Engineer: A tryptophan on one helix dominates this site on 50S ribosomal protein L7 from Acholeplasmataceae bacterium. The binder is a 114-residue nanobody.

Target: MNRSKVLGYLGLARRANRLIAGSDAALWALSQGKARLVFIASDAARNTVNKFANKCHASNVPMINEYSSEELSKAIGKTLCKVLTVTDRGFSQAILGQLNGGIK

Starting nanobody: QVQLVESGGGLVQAGGSLRLSCAASGSTLSRYVTGWYRQAPGKQRELVAAIDSTGFTLYADSVKGRFTLSRDNAKNTVYLQMNSLKPEDTAVYYCNVYRDGSYWGQGTQVTVSS

Backbone model:
């Protein structure tokens, strides 16, 4: 797993308007079929992690829970972000490739 | 009780501009995903633009570069600046806030003539 590359892709997705932030944004994106990949902070409350695990599973959207709120927030130039949603298939596939050693 | 009131629609020639406004009460728009959808006769309602609580925006591919979504938190209002309008943009435009489900305005008609 290349943490630096994954976090770099989040920054790129944000600048390309292919990423939205927040729990309500993730719920919206899942409800609208816009979510492609969801990050939940590793230090998020257990109930929050479980809620999104269930919703992502039901929507067949991958969820990643291995990055702290600090790492996620810094990657997108914000503070106090615990949930990020990638809305683009290309960025989602690129990120998953870094996590899985280039699976395509 | 969440209420959304759209304004700014009308008739405009192709190539023209309009600015839509949506004033909200009963909900603080900056806390939620807020945006604009449109529905042309015989078509499904489609997302035009959305803005999240951090100010990040999404646009439909068909309007990217021509439409700009903005939010004025002090006025609890979102705007859609529509430039370079095309006849295909003709629709009823609806304001939306997503807060444990969607809340909708009544819609404002936009008609673009050639």
């Amino acid at each position: 797993m290349n943490r630096s590359k994954v976090l770099g892709y989040l920054g790129l997705a944000r600048r390309a308007n292919r990423l939205i932030a927040g729990s309500d944004a993730a719920l919206w994106a899942l409800s609208q079929g816009k979510a492609r990949l969801v990050f939940i902070a590793s230090d998020a409350a257990r109930n929050t992690v479980n809620k999104f695990a269930n919703k992502c599973h039901a929507s067949n959207v991958p969820m990643i829970n291995e990055y702290s709120s600090e790492e996620l927030s810094k990657a997108i130039g914000k503070t106090l972000c615990k949930v990020l949603t990638v809305t683009d298939r290309g960025f989602s596939q690129a990120i998953l490739g870094q996590l899985n050693g280039g699976i395509k | 009780q969440v209420q959304l009131v759209e304004s700014g629609g009308g008739l405009v020639q192709a190539g023209g501009s309009l600015r839509l406004s949506c004033a909200a009460s009963g909900s603080t728009l900056s806390r939620y995903v807020t945006g604009w959808y449109r529905q042309a006769p015989g078509k499904q309602r489609e997302l035009v633009a959305a803005i999240d609580s951090t100010g990040f925006t999404l646009y439909a591919d068909s309007v990217k570069g021509r439409f700009t979504l903005s939010r004025d938190n002090a006025k609890n209002t979102v705007y859609l600046q529509m430039n370079s309008l095309k006849p295909e943009d003709t629709a009823v435009y609806y304001c939306n806030v997503y807060r444990d489900g969607s809340y909708w305005g009544q819609g404002t008609q936009v008609t673009v003539s050639s």

How do they meet?

Analyst: Every structure and binding effect here is predicted by a model, with nothing measured in a laboratory. Numbering runs sequentially along each chain rather than by an antibody scheme. Binder V33, L47, A50, L58 and Y98 surround that tryptophan, target W28, and binder Y37 hydrogen-bonds to it. Each step is compared with the reference, the best design so far.

Engineer: Is Y98→I, in CDR3, tolerated without loss of affinity?

Analyst: No, predicted affinity falls sharply. The tyrosine rests against target L27, W28 and S31, whereas isoleucine yields no reliable pose. A short, branched chain probably cannot replace the broad ring.

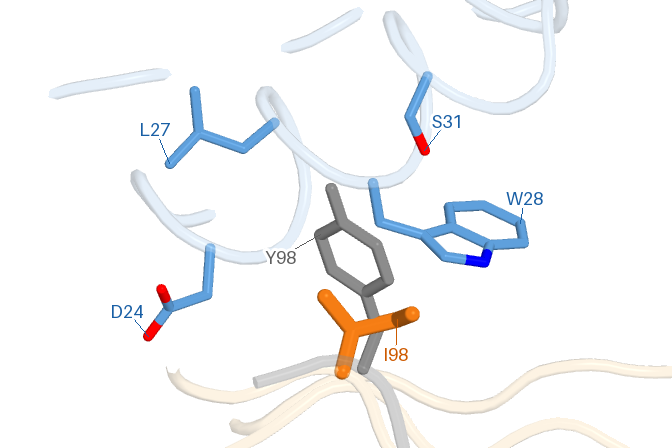
Y98→I beside target L27, W28 and S31, with the old side chain gray, the new one orange and target residues blue. Throughout, dashed lines are the polar contacts of just the one model drawn; the description keeps to bonds found in a majority of the models.

Engineer: What's the likely effect of Y98→D?

Analyst: Likely a large loss in binding, again without a dependable pose. Aspartate would put a charge against the largely nonpolar target L27 and W28.

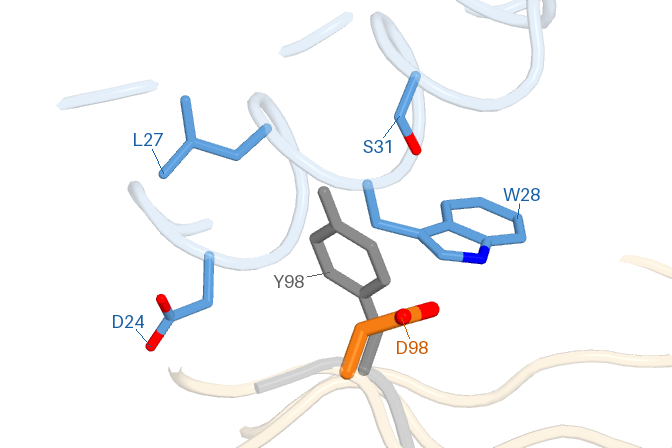
Y98→D with target D24, L27, W28 and S31.

Engineer: Judge S53→I, in CDR2: does binding drop?

Analyst: Yes, modelled binding drops steeply. Serine only grazes target A21, and with isoleucine the binder's placement is uncertain. Crowding is possible, but that faint contact explains little.

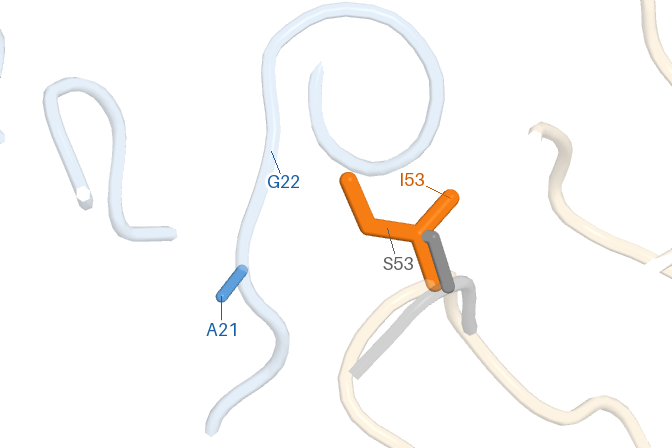
S53→I near target A21 and G22.

Engineer: True or false: Y32→R, in CDR1, makes a weaker binder.

Analyst: False, it is predicted to be stronger. Tyrosine merely leans on target D24, while arginine forms a salt bridge with it, plausibly a better match for an acid. This variant becomes the reference.

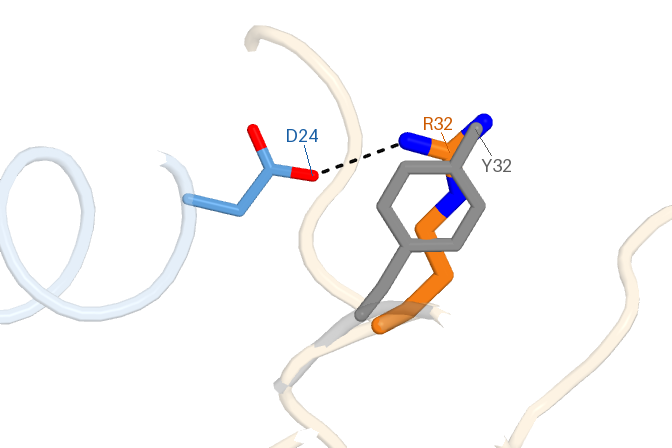
Y32→R beside target D24.

Engineer: Does V33→T, also in CDR1, bind more tightly than the reference?

Analyst: No, far less tightly in the prediction. Valine contacts target A25 and W28. Threonine keeps W28 and hydrogen-bonds to the A25 backbone. In this setting, that bond may not repay the cost of burying a hydroxyl.

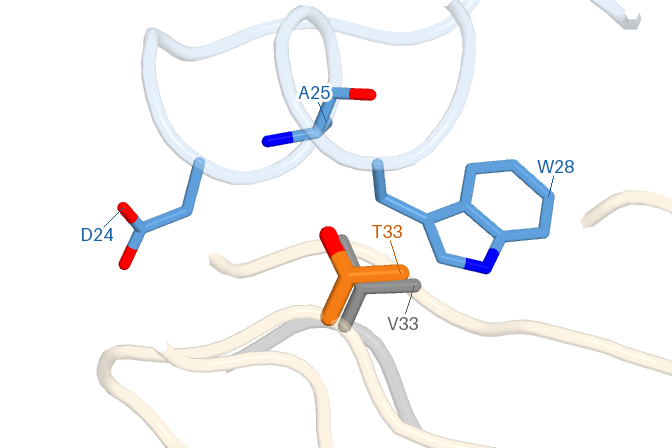
V33→T with target D24, A25 and W28.

Engineer: Is F56→Q, in CDR2, tolerated?

Analyst: No, much of the computed affinity is lost. Phenylalanine lies against target R14, L19, I20, A21, I76 and K78. Glutamine instead bonds to the backbone of target G8 in a shifted pose, and binder L47 and L58 lose contacts. The ring seems to anchor this version of the loop.

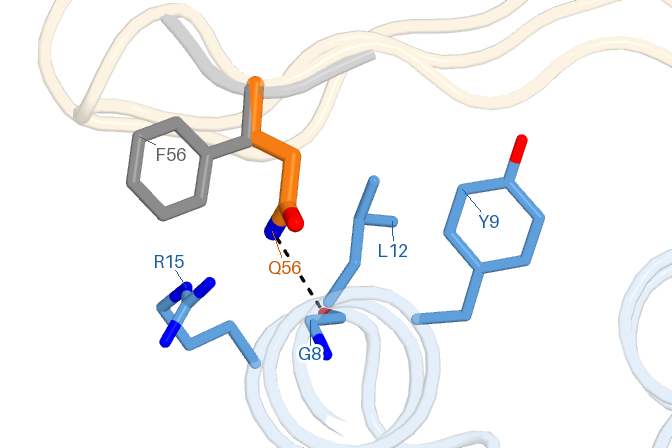
F56→Q with target G8, Y9, L12 and R15.

Engineer: What should we expect from F56→I?

Analyst: A loss in binding is expected. Isoleucine finds no lasting contact, and binder L58 leaves target I20. Hydrophobicity alone apparently cannot substitute for the ring's reach.

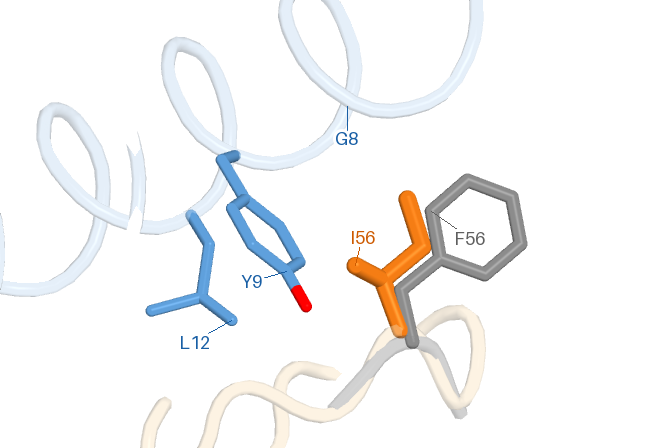
F56→I with target G8, Y9 and L12.

Engineer: Judge R32→Y together with V33→T: does binding drop?

Analyst: Yes, predicted binding drops heavily. The reference's salt bridge to target D24 and packing against A25 and W28 give way to no trustworthy pose. Restoring tyrosine does not rescue threonine.

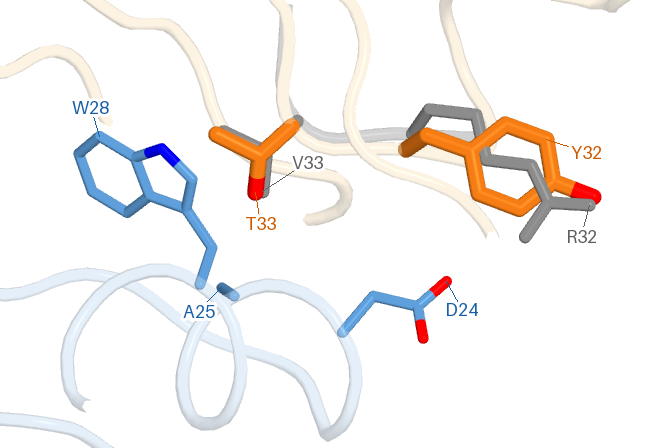
R32→Y and V33→T with target D24, A25 and W28.

Engineer: True or false: Y98→S weakens the binder.

Analyst: True, it is modelled as much weaker. The binder docks differently, with serine bonding to the backbone of target A16, whereas tyrosine covers L27 and W28. Serine is probably too small for that patch.

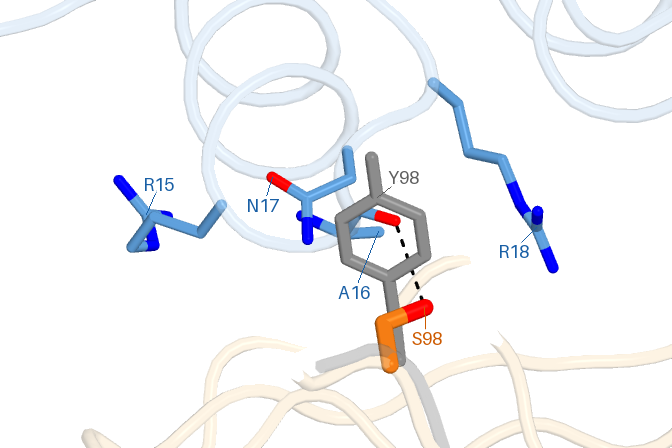
Y98→S with target R15, A16, N17 and R18.

Engineer: Does D52→T with F56→Y, both in CDR2, bind more tightly than the reference?

Analyst: No, far less tightly by prediction. Aspartate's hydrogen bond to the target A21 backbone disappears, and threonine only brushes target I20 and A25. Tyrosine skims target N17 instead of filling phenylalanine's site, and binder L47 and L58 lose contacts. Either mutation could be responsible.

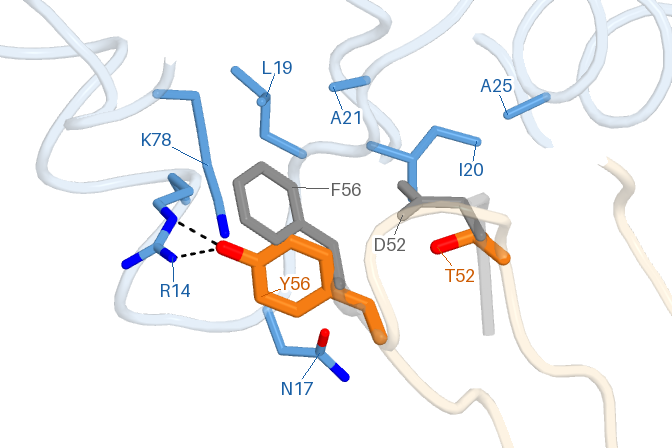
D52→T and F56→Y with target N17, I20, A21 and A25.

Engineer: Is R31→Y, in CDR1, tolerated without loss of affinity?

Analyst: No, predicted affinity declines. Both residues scarcely reach target D24, so local contacts don't explain it. Elsewhere, binder K64 loses a hydrogen bond to the target A16 backbone.

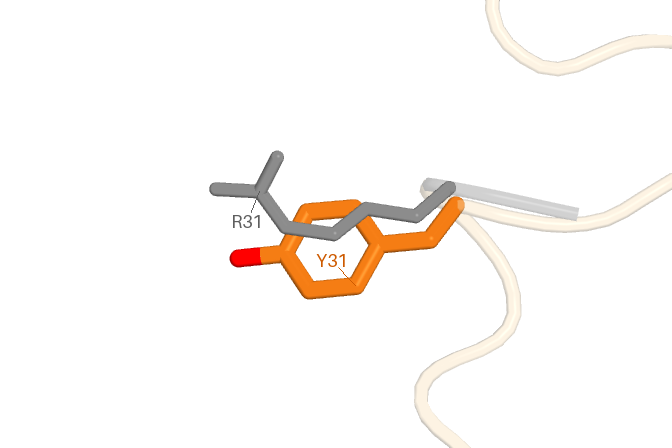
R31→Y, with no target residue near enough to draw.

Engineer: What's the likely effect of Y98→H?

Analyst: Likely a large loss in binding. Tyrosine's fit against target L27 and W28 gives way to an unresolved pose, suggesting that a smaller, more polar ring is insufficient.

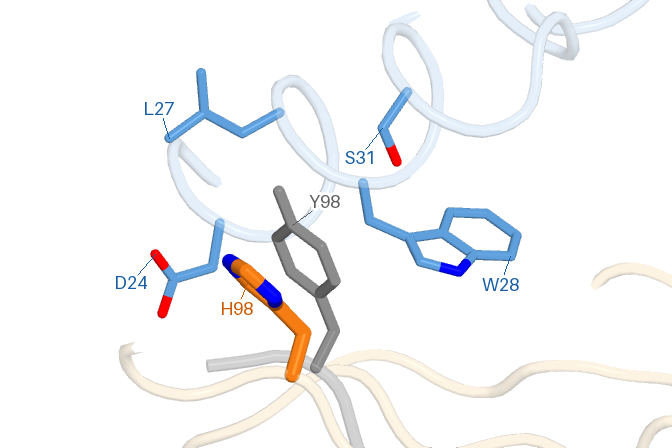
Y98→H with target L27, W28 and S31.

Engineer: Judge D52→F with F56→Q: does binding drop?

Analyst: No, computed binding climbs, and both mutations join R32 in the reference. Position 52 trades its bond to the target A21 backbone for packing against I20, A25 and W28. Glutamine gives up the old ring's broad contact but hydrogen-bonds to target R14, N17 and the L19 backbone, still touching I20. The backbone of binder T57 also bonds to target N17. Meanwhile, binder L58 loses target I20 and T87, and binder D61 loses its salt bridge to target R18.

Since F56→Q alone fares badly, the new ring at 52 may take over the anchoring and free glutamine for polar partners. No step isolates D52→F.

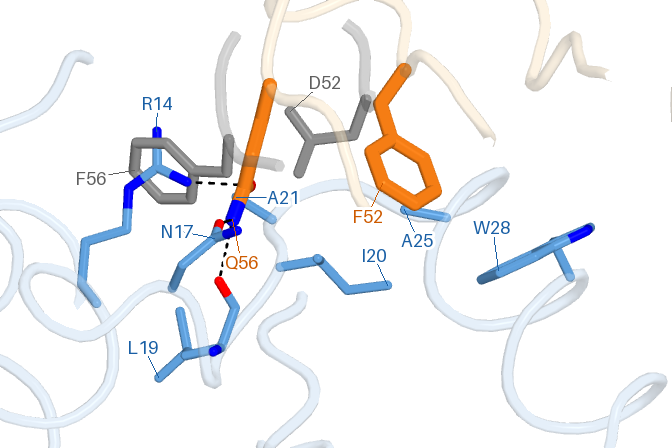
D52→F and F56→Q with target R14, N17, L19, I20, A25 and W28.

Engineer: True or false: V33→L with Q56→L makes a weaker binder.

Analyst: True, far weaker as modelled, with no credible pose. Leucine may crowd valine's spot against target D24 and W28, and at 56 it cannot make glutamine's hydrogen bonds. The two effects can't be separated.

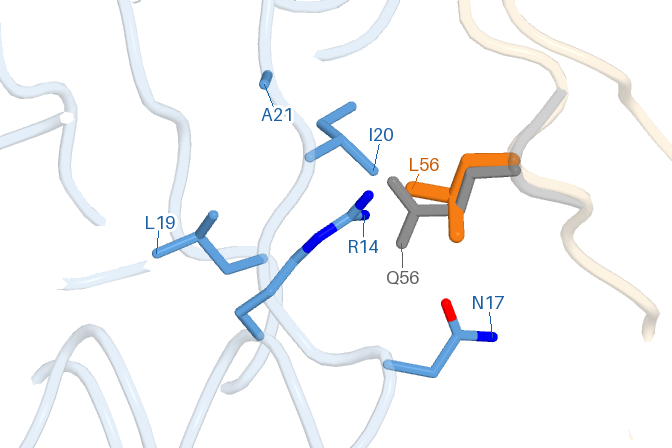
Q56→L, one of the paired mutations, with target R14, N17, L19 and I20.

Engineer: Does R32→W with the CDR2 mutation L58→G bind more tightly than the reference?

Analyst: No, it is expected to bind less tightly. Tryptophan replaces the salt bridge to target D24 with a glancing touch, and glycine removes leucine's contact with target W28. New hydrogen bonds from binder S53 to target D24 apparently don't compensate.

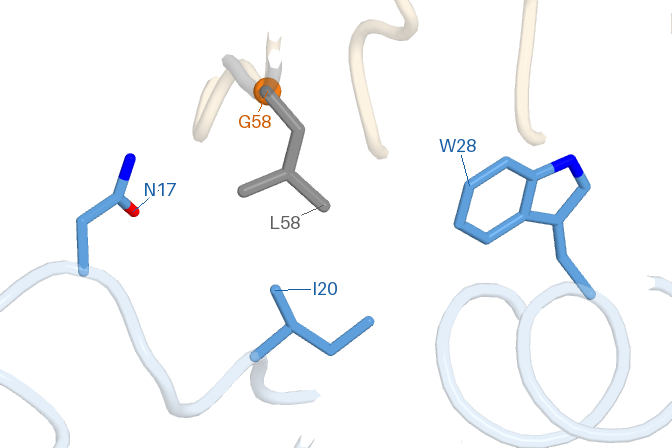
L58→G, one of the paired mutations, with target N17, I20 and W28.

Engineer: Is L58→F tolerated?

Analyst: No, modelled affinity falls. Leucine sits against target W28, while phenylalanine meets target K34 instead. The larger ring may not fit beside the tryptophan.

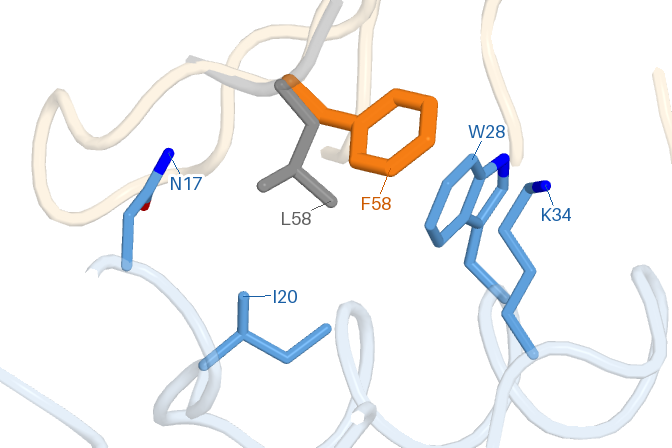
L58→F with target I20, W28 and K34.

Engineer: What's the likely effect of V33→T on the present reference?

Analyst: Likely a gain in binding, and it is carried forward. Valine simply touches target D24 and W28. Threonine keeps W28 while hydrogen-bonding to both the side chain and backbone of D24. Binder S53 also bonds to target D24 and binder T54 meets target A21, although binder R32 loses its salt bridge. The same mutation is harmful before F52 and Q56 arrive, so the altered CDR2 may seat the hydroxyl near better partners.

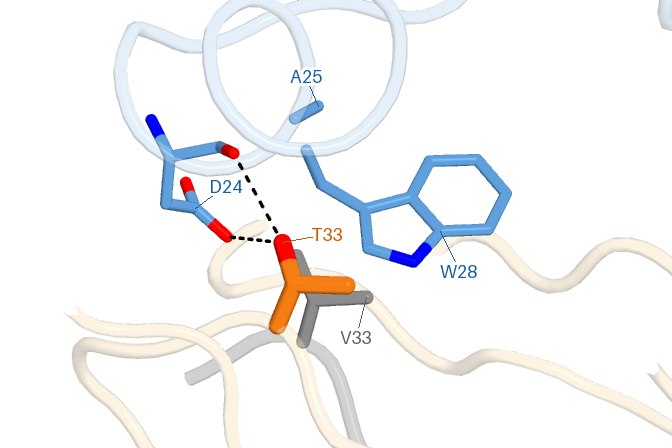
V33→T beside target D24, A25 and W28.

Engineer: Judge T33→A with F52→Y: does binding drop?

Analyst: Yes, predicted binding drops sharply, and no convincing pose emerges. Alanine removes the hydroxyl that engages target D24, while tyrosine adds one where phenylalanine meets the nonpolar target I20, A25 and W28. Either could be costly.

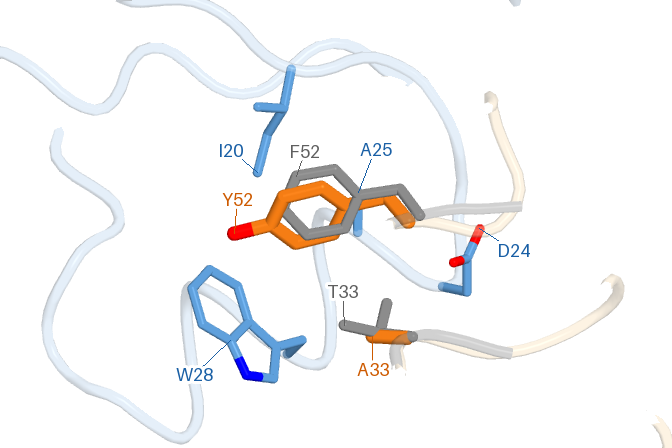
T33→A and F52→Y with target I20, D24, A25 and W28.

Engineer: Which design comes out best overall?

Analyst: The one carrying Y32→R, V33→T, D52→F and F56→Q. Its predicted binding is far better than the start's, and its interface is confidently modelled.

Its sequence: QVQLVESGGGLVQAGGSLRLSCAASGSTLSRRTTGWYRQAPGKQRELVAAIFSTGQTLYADSVKGRFTLSRDNAKNTVYLQMNSLKPEDTAVYYCNVYRDGSYWGQGTQVTVSS

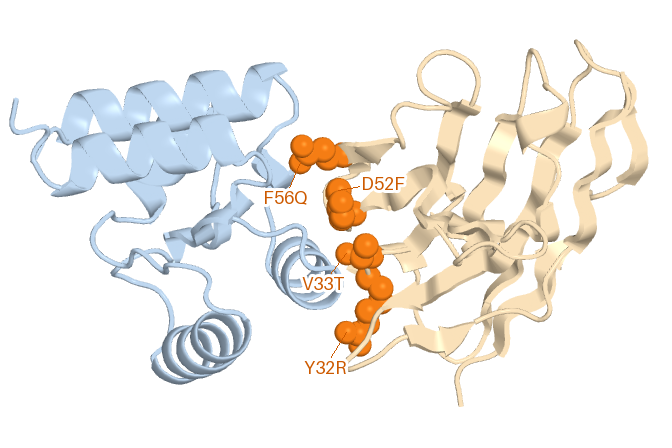
The whole final complex, target pale blue and binder pale orange, with side chains that differ from the start as orange spheres.

Engineer: So what does this target want from a binder?

Analyst: The predictions favor a snug hydrophobic collar around target W28. That means tyrosine at binder position 98, phenylalanine at 52 and leucine at 58, supported by L47 and A50, with Y37 hydrogen-bonding to target W28 and Q32.

Around the collar they favor polar partners. Binder T33 and S53 engage target D24, and binder Q56 bonds to target N17 and the L19 backbone. Arginine at 32 helps when introduced, though its salt bridge does not persist. Context matters, since glutamine at 56 is favored only alongside F52, and threonine at 33 only with both in place.

They argue against smaller side chains at 98, isoleucine at 53, phenylalanine at 58, tyrosine at 31, and giving up the ring at 56 without supplying one at 52.